Client: My target is a KANL3/Tex30 alpha/beta hydrolase-like domain-containing protein from Mycobacteriales, possibly just one domain: MPELEGPDAPAQIELGGGVAFLHTPSIPSRGGLALTHGAGGNCESVLLQRIASVWTAAGFTVLRFDLPFRVRKPKGPPHPSRSAEDRLGIASAIELLRAETSGFIAFGGHSYGGRQGSMMAAERPGVVDGLVLTSYPLHPPGKPEKARTQHLPELRTPTVVVHGTKDPFGTTDELSAALALVPAPTLLVDLDGAGHDLAAIKYDTAAKTLAAAVSLFGSVQSDGTVVVPLFDPSR

My starting minibinder has 81 residues: MTRFKLRLYRGDEYLGEGEFEYAEESFEQFDLLRPDLFEPFGSPDLTSDSDEEIAAFLERNGLTVEVEITYPDGRTEVFRE

Predicted starting complex, target first:
């Protein structure tokens, strides 16, 4: 219950007709993370809550939010006609987050949500300072020739990918090749044995997203908002 | 494990279905699993970022999809799109 109530609980706020959760660090914010879910999930997933907890403890303001398709429908995958609306929802969440904090602003998305955010960032260079993508769905299972790479040559945002080595939506080698198309700095982190859901507890996925972001975004000149976090990597 | 079934319709006419393990990319998976259902309409172009092309393909051919979710305990939920 610690995330739902009490002085450390996130603030519940309205975004796009739905509910979002704003996590405020206990020290002045050093930057922000707008964080969303994949096709089968919502912003209350264990993975996203753990990422928010780890990043907030490290001094980041985190906004967890549902994509518009999920606000519209509590279960089931998005209809393809909703993808542009979902990208607008991501942009709105980033704008809300920029009103709450300054400095380095990252977008994090799982699976479908990550893909939509990467497409948005390719369309709007500079809308966000960095991307943290978990389980990027490169291609349908069994069909590597259908890889979704068209927007990657236009993606000028530093990008972290955290990926399970058993994920059927792309192998490590396939993702490495796809990331080579991106003209900005990239970092691929493998979670050996993890599937598409990343099993957030077993693989310490949340800590790995933060470590990768510190590594990559710390090498990118910004307002100096990504600094040494107060996290323990042994957690 | 949760499973996803997509059923294809044209108006009230049931055309067929496919079943998948993942919610991700389900329309692409459906076309790839059941090309016979889509070939009569020219099939969607999946060679690019495909969301808008799939949406346009469904709309111009009067196609709709019903989604059935089966949970590990056997419960089902059905959504019409």
């Amino acid at each position: 219950m610690p995330e739902l109530e009490g002085p450390d609980a996130p603030a519940q706020i309205e975004l796009g007709g739905g509910v979002a959760f704003l996590h405020t660090p206990s020290i002045p914010s050093r930057g922000g993370l707008a964080l969303t879910h994949g096709a089968g999930g919502n912003c209350e997933s264990v993975l996203l809550q753990r990422i928010a907890s780890v990043w907030t403890a490290a001094g980041f303001t985190v906004l967890r939010f549902d994509l518009p398709f999920r606000v519209r429908k509590p279960k089931g995958p998005p209809h393809p006609s909703r993808s542009a609306e979902d990208r607008l929802g991501i942009a709105s969440a980033i704008e809300l987050l920029r009103a709450e904090t300054s400095g380095f602003i990252a977008f994090g998305g799982h699976s479908y949500g990550g893909r939509q955010g990467s497409m948005m960032a390719a369309e709007r260079p500079g809308v966000v300072d960095g991307l943290v993508l978990t389980s990027y769905p490169l291609h349908p299972p069994g069909k590597p020739e259908k890889a979704r790479t068209q927007h990657l040559p236009e993606l000028r945002t530093p990008t972290v990918v955290v990926h399970g080595t058993k994920d059927p939506f792309g192998t490590t080698d396939e993702l490495s090749a796809a990331l080579a198309l991106v003209p900005a700095p990239t970092l691929l982190v493998d979670l050996d044995g993890a599937g598409h859901d990343l099993a957030a507890i077993k693989y310490d996925t949340a800590a790995k997203t933060l470590a990768a972001a510190v590594s990559l975004f710390g090498s990118v000149q910004s307002d100096g908002t990504v600094v040494v976090p107060l996290f323990d990597p042994s957690r | 494990m949760t499973r996803f079934k997509l059923r294809l319709y044209r108006g009230d006419e049931y055309l067929g279905e496919g079943e998948f393990e993942y919610a991700e990319e389900s329309f692409e998976q459906f076309d790839l699993l059941r090309p016979d259902l889509f070939e009569p309409f020219g099939s969607p172009d999946l060679t690019s970022d495909s969301d808008e092309e799939i949406a346009a393909f469904l709309e111009r051919n009067g196609l709709t999809v019903e989604v059935e979710i089966t949970y590990p305990d056997g419960r089902t939920e059905v959504f019409r799109e």

Where do they meet?

Consultant: Mostly at the target's loops. The binder loop from Tyr22 to Glu25 lies against target Ala39, Ser111, Tyr112 and Phe169. Binder strands and helices cover the target's proline-rich stretch from Lys73 to Ser81, while acidic side chains pair with target Arg87, Arg115 and Arg148. All structures and outcomes here are computed predictions, untested by experiment.

Client: Could mutating binder Phe4 to Tyr boost binding?

Consultant: Yes, it is predicted to. Phe4, on the first strand, has no steady partner, whereas Tyr4 rests against target Pro77. Aromatic rings pair well with proline, which may explain the gain. This mutant becomes the parent for further mutations.

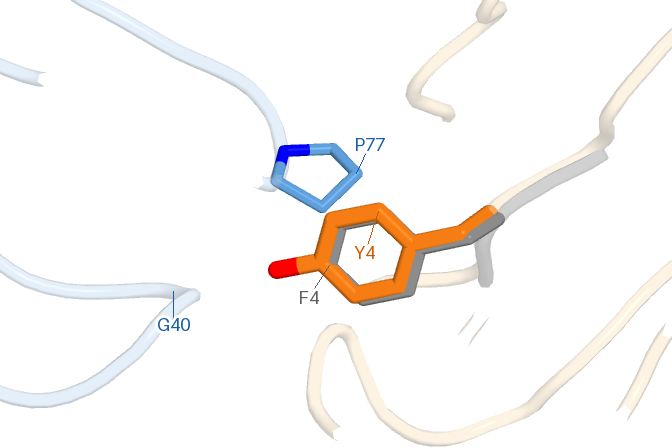
Phe4 to Tyr near target Gly40 and Pro77, with the old side chain gray, the new one orange and target residues blue. In every panel, a dashed line is a polar contact in that particular model; the text follows the consensus of the predictions, so the two can differ.

Client: Does Ile69 to Glu make a weaker binder?

Consultant: Yes, weaker in the prediction. On the third strand, Ile69 lies against target Lys75. Glutamate instead hydrogen-bonds to the target's Gly76 backbone, and binder Tyr4 loses Pro77. Nonpolar contact with lysine's long side chain seems worth more.

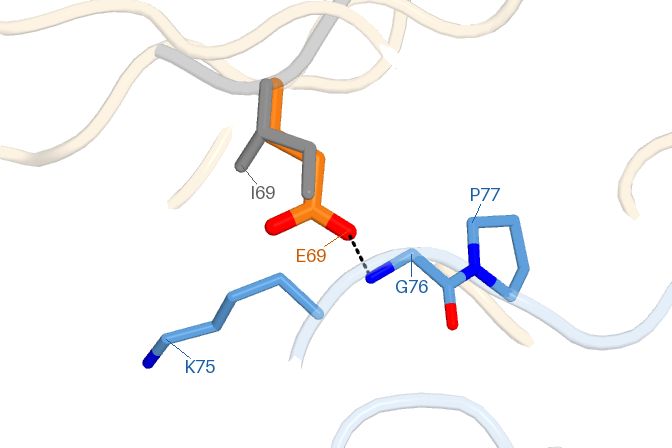
Ile69 to Glu near target Lys75, Gly76 and Pro77.

Client: Tell me whether Ser48 to Gly binds better or worse than the parent.

Consultant: Neither; predicted binding looks about equal. This loop residue gives up a backbone hydrogen bond to target Arg148, perhaps offset by new contacts from binder Glu25 and Asp49. The parent stays.

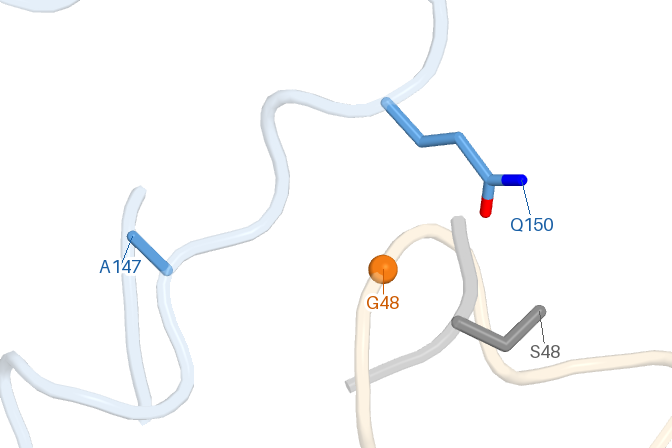
Ser48 to Gly near target Ala147 and Gln150.

Client: Judge the Ala23 to Trp mutant: does binding drop?

Consultant: Yes, predicted binding drops. In the binder's loop, Ala23 touches target Ala39. Tryptophan also reaches Gly76 and Pro77, but binder Tyr4 loses that proline, suggesting the two rings compete for space.

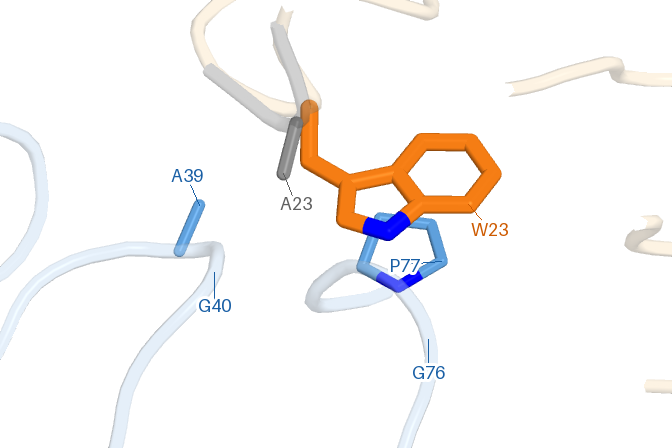
Ala23 to Trp near target Ala39, Gly40, Gly76 and Pro77.

Client: What would you anticipate from Ala23 to Ser?

Consultant: A large predicted decline. Serine keeps target Ala39, touches Pro77 and hydrogen-bonds to the Gly40 backbone, so the contacts don't explain it. Burying a hydroxyl may cost more than that bond repays.

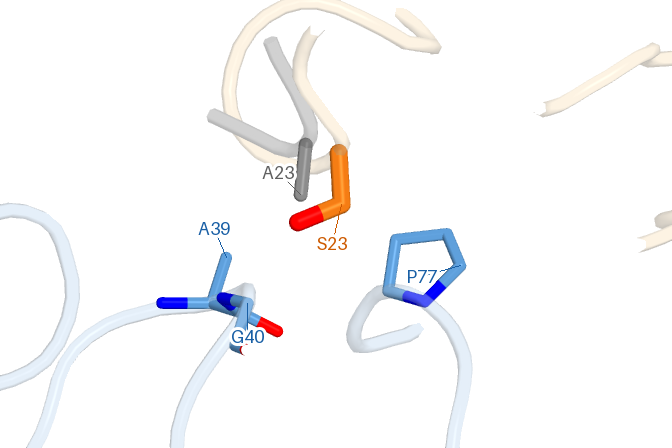
Ala23 to Ser near target Ala39, Gly40 and Pro77.

Client: By your best estimate, does Tyr4 to Trp strengthen, weaken or preserve binding?

Consultant: Weakens it, by this prediction. Tryptophan retains target Pro77 and adds Gly40 and Gly76. The larger ring touches more, but may fit these loops less comfortably.

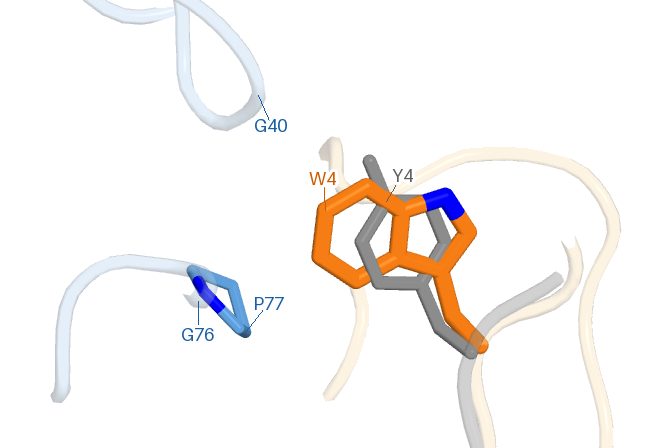
Tyr4 to Trp near target Gly40, Gly76 and Pro77.

Client: Could Asp49 to Glu boost binding?

Consultant: No, binding is expected to stay level. Loop residue Asp49 hydrogen-bonds to the backbone of target Thr149, Gln150 and His151, while glutamate only grazes Arg148 and Gln150. Those bonds apparently contribute little overall. The parent is unchanged.

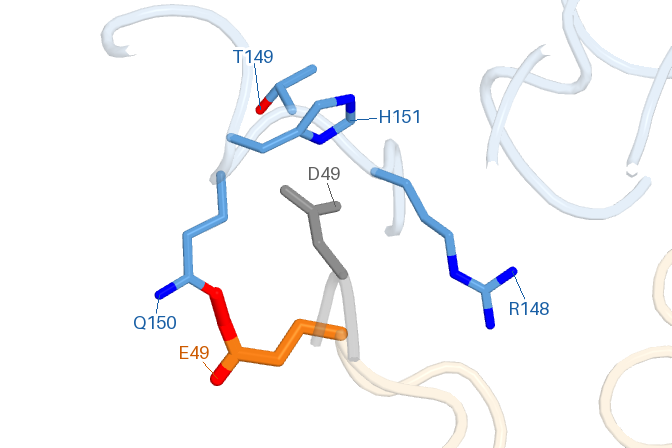
Asp49 to Glu near target Arg148, Thr149, Gln150 and His151.

Client: I wonder whether Glu24 to Arg makes a weaker binder.

Consultant: Yes, far weaker, as modelled. Loop residue Glu24 nestles against target Phe169 and His196, hydrogen-bonding to Ser111 and the backbone of Ala39 and Tyr112. With arginine, no reliable binding arrangement emerges. A longer, positive side chain probably cannot replace a carboxylate that accepts those bonds.

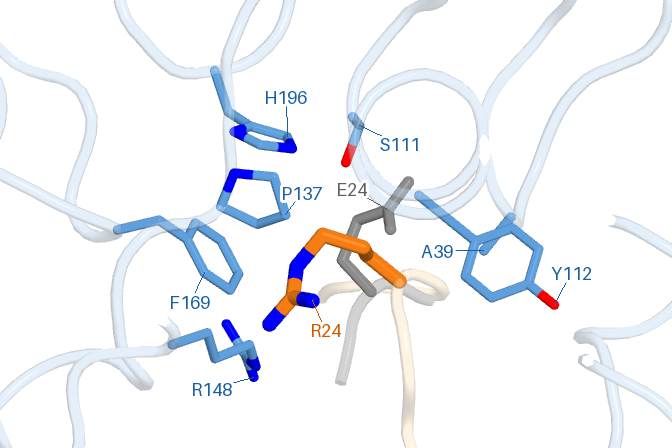
Glu24 to Arg near target Ala39, Ser111, Tyr112, Phe169 and His196.

Client: Does Ala23 to Arg leave binding better or worse than the parent's?

Consultant: Far worse, by prediction. Alanine fits against target Ala39, but the arginine mutant cannot be placed with confidence. Since serine also costs more than tryptophan, polarity may be even less welcome here than bulk.

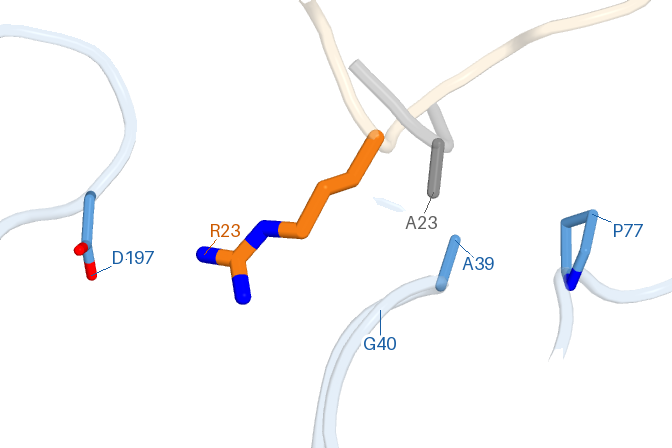
Ala23 to Arg near target Ala39, Gly40, Pro77 and Asp197.

Client: Judge Ala55 to Trp: does binding drop?

Consultant: Yes, computed binding drops. Both side chains, on the third helix, meet target Pro80 and Ser81, so the contacts offer no clear cause. The added bulk finds no new partner.

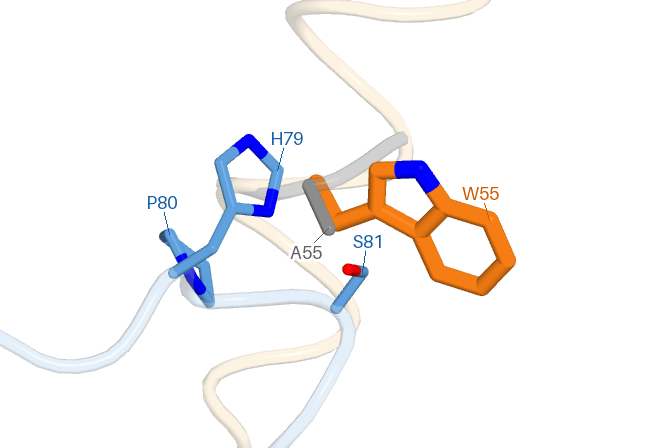
Ala55 to Trp near target His79, Pro80 and Ser81.

Client: What outcome would you anticipate for Glu25 to Tyr?

Consultant: A predicted improvement. Loop residue Glu25 forms salt bridges with target Arg115 and Arg148 and touches Phe169. Tyrosine still contacts these, lies along Pro137, Leu138, His139 and Pro140, and hydrogen-bonds to the Pro137 backbone. Filling this pocket seems to outweigh pairing charges. This mutant, carrying Tyr4 and Tyr25, becomes the parent.

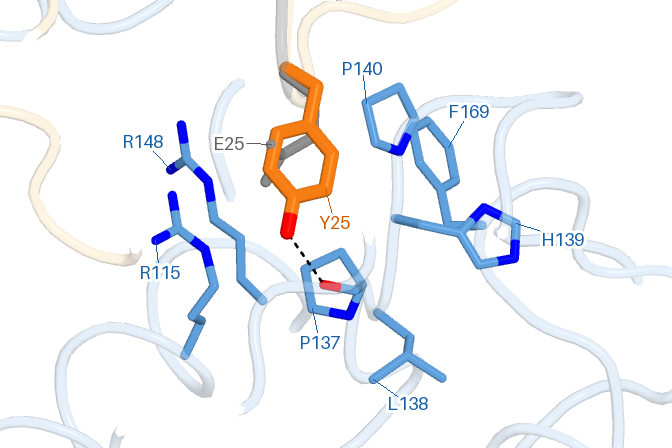
Glu25 to Tyr near target Arg115, Pro137 through Pro140, Arg148 and Phe169.

Client: Could Gln29 to Leu boost binding?

Consultant: No, it is predicted to reduce binding sharply. Gln29, on the first helix, leans on target Pro141, while the leucine mutant has no dependable placement. That contact alone doesn't explain such a loss.

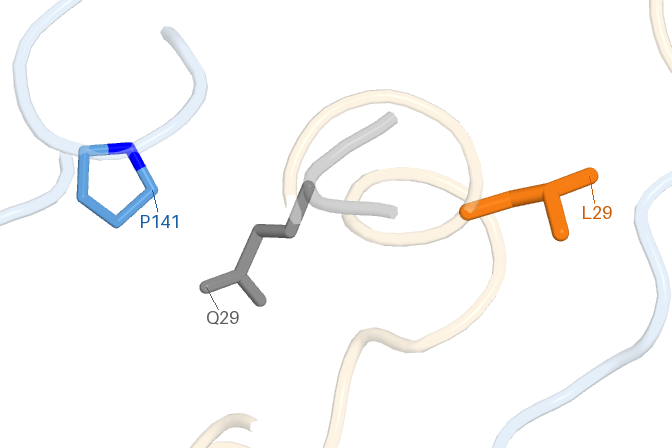
Gln29 to Leu near target Pro141, with the mutant laid onto the parent's pose.

Client: Does Ala23 to Ser make this parent a weaker binder?

Consultant: Yes, again far weaker in the prediction. Both residues touch target Ala39 and Pro77, and serine adds its bond to the Gly40 backbone. Elsewhere, binder Tyr25 loses target Leu138. The repeated result supports a preference for nonpolar character at position 23.

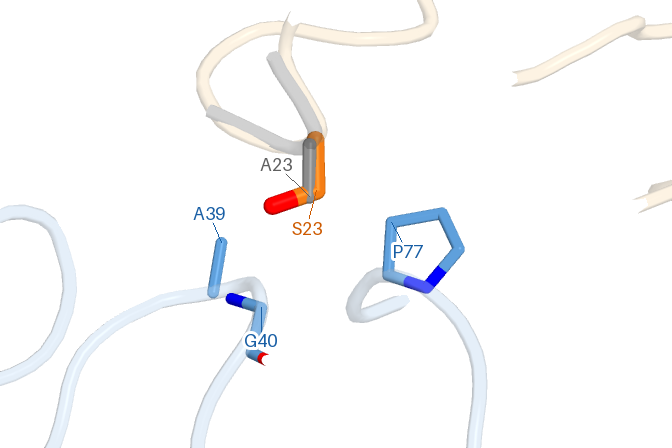
Ala23 to Ser beside target Ala39, Gly40 and Pro77.

Client: Tell me whether Tyr4 to Met leaves binding better or worse.

Consultant: Far worse, as computed. Methionine still reaches target Pro77, but binder Glu24 loses target Ala39, and binder Ser48 its bond to target Arg148. A flexible chain may brace the interface less well than tyrosine's ring.

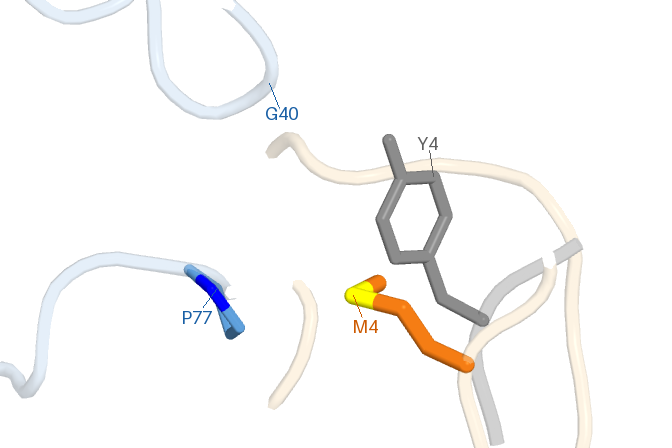
Tyr4 to Met near target Gly40 and Pro77.

Client: Judge the Tyr25 to Ile mutant: does binding drop?

Consultant: Yes, predicted binding drops steeply. Isoleucine holds none of tyrosine's pocket contacts, and neighbouring Glu24 loses its hydrogen bonds to target Ser111 and Tyr112. Hydrophobicity alone seems insufficient; the short, branched side chain probably lacks the reach and polar tip.

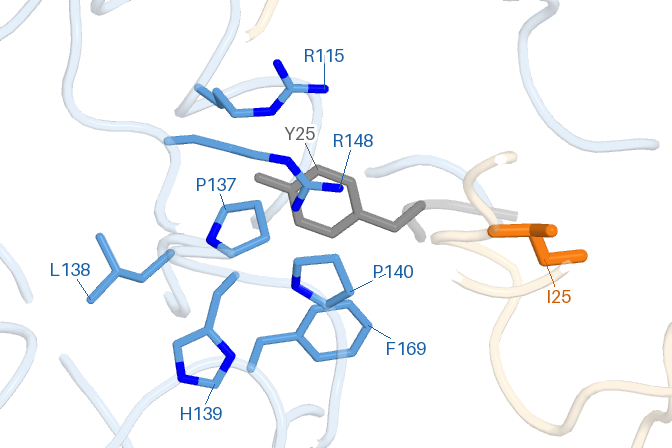
Tyr25 to Ile near target Arg115, Pro137 through Pro140, Arg148 and Phe169.

Client: What would you anticipate from Gln29 to Phe?

Consultant: A large predicted decline. Phenylalanine only brushes target Pro141, where glutamine sits steadily, and binder Tyr4 and Tyr25 lose target Pro77 and Leu138 respectively. Together with leucine, this suggests glutamine's polar amide matters, though the contacts don't show how.

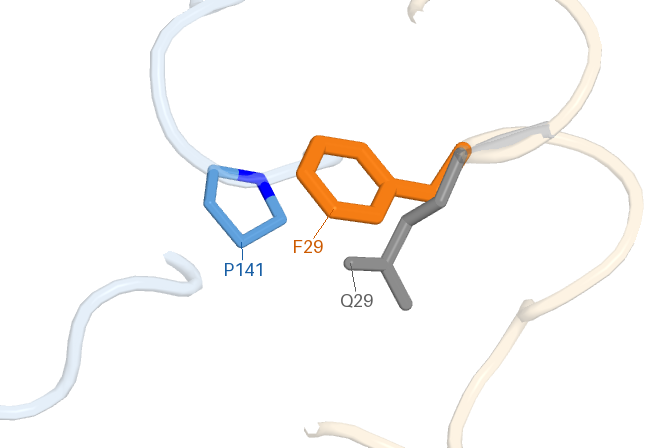
Gln29 to Phe near target Pro141.

Client: What is your best estimate: does Asp49 to Met strengthen, weaken or preserve binding?

Consultant: Strengthens it, by this prediction. Methionine gives up aspartate's hydrogen bonds to target Thr149, Gln150 and His151 and scarcely reaches Arg148. However, binder Asp45 gains a salt bridge and Ser48 a hydrogen bond with target Lys146, while binder Thr47's backbone bonds to target Arg148. The benefit may come from the loop resettling, despite some lost contacts nearby. The mutation is kept.

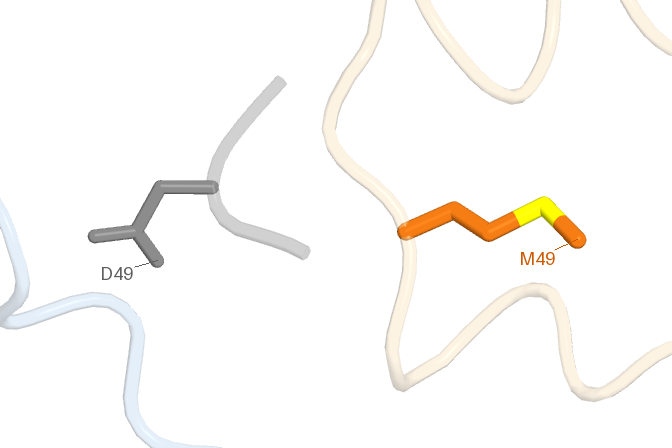
Asp49 to Met, with the old binder laid onto the new pose and no target residue close enough to draw.

Client: Which design ranks best overall?

Consultant: The one combining Phe4 to Tyr, Glu25 to Tyr and Asp49 to Met. It is predicted to bind far better than the start, with a confidently modelled interface: MTRYKLRLYRGDEYLGEGEFEYAEYSFEQFDLLRPDLFEPFGSPDLTSMSDEEIAAFLERNGLTVEVEITYPDGRTEVFRE

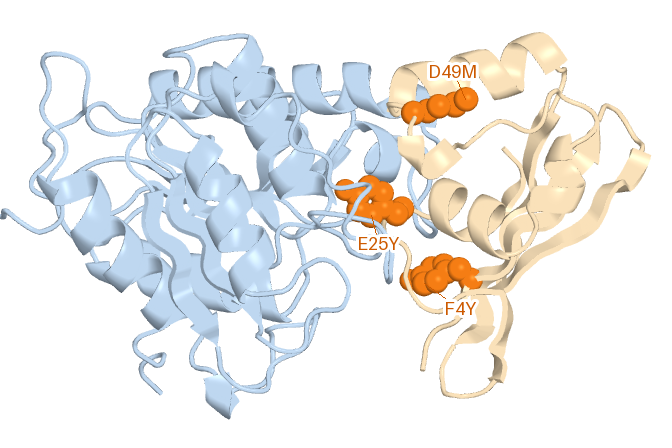
The whole final complex, with the target pale blue, the binder pale orange and side chains that differ from the start as orange spheres.

Client: What does this target want from a binder?

Consultant: The predictions favor an interface centred on three adjacent binder residues: small, nonpolar Ala23 against target Ala39, Glu24 accepting hydrogen bonds from target Ser111 and Tyr112, and Tyr25 filling the pocket by target Pro137.

Around them, they favor tyrosine at binder position 4 against target Pro77, glutamine at 29, compact alanine at 55 and nonpolar isoleucine at 69. Binder Glu28, Asp45, Asp51 and Glu52 pair with the target's positive charges, though no mutant tests them. Position 49 seems to need no direct contact, and methionine may help through its loop.

They disfavor polarity or bulk at 23, charge reversal at 24, isoleucine at 25, hydrophobic replacements at 29, glutamate at 69, methionine at 4, and tryptophan at 4 or 55. Extra contacts alone do not ensure better predicted binding, so judge each mutation also by what its neighbours keep or lose.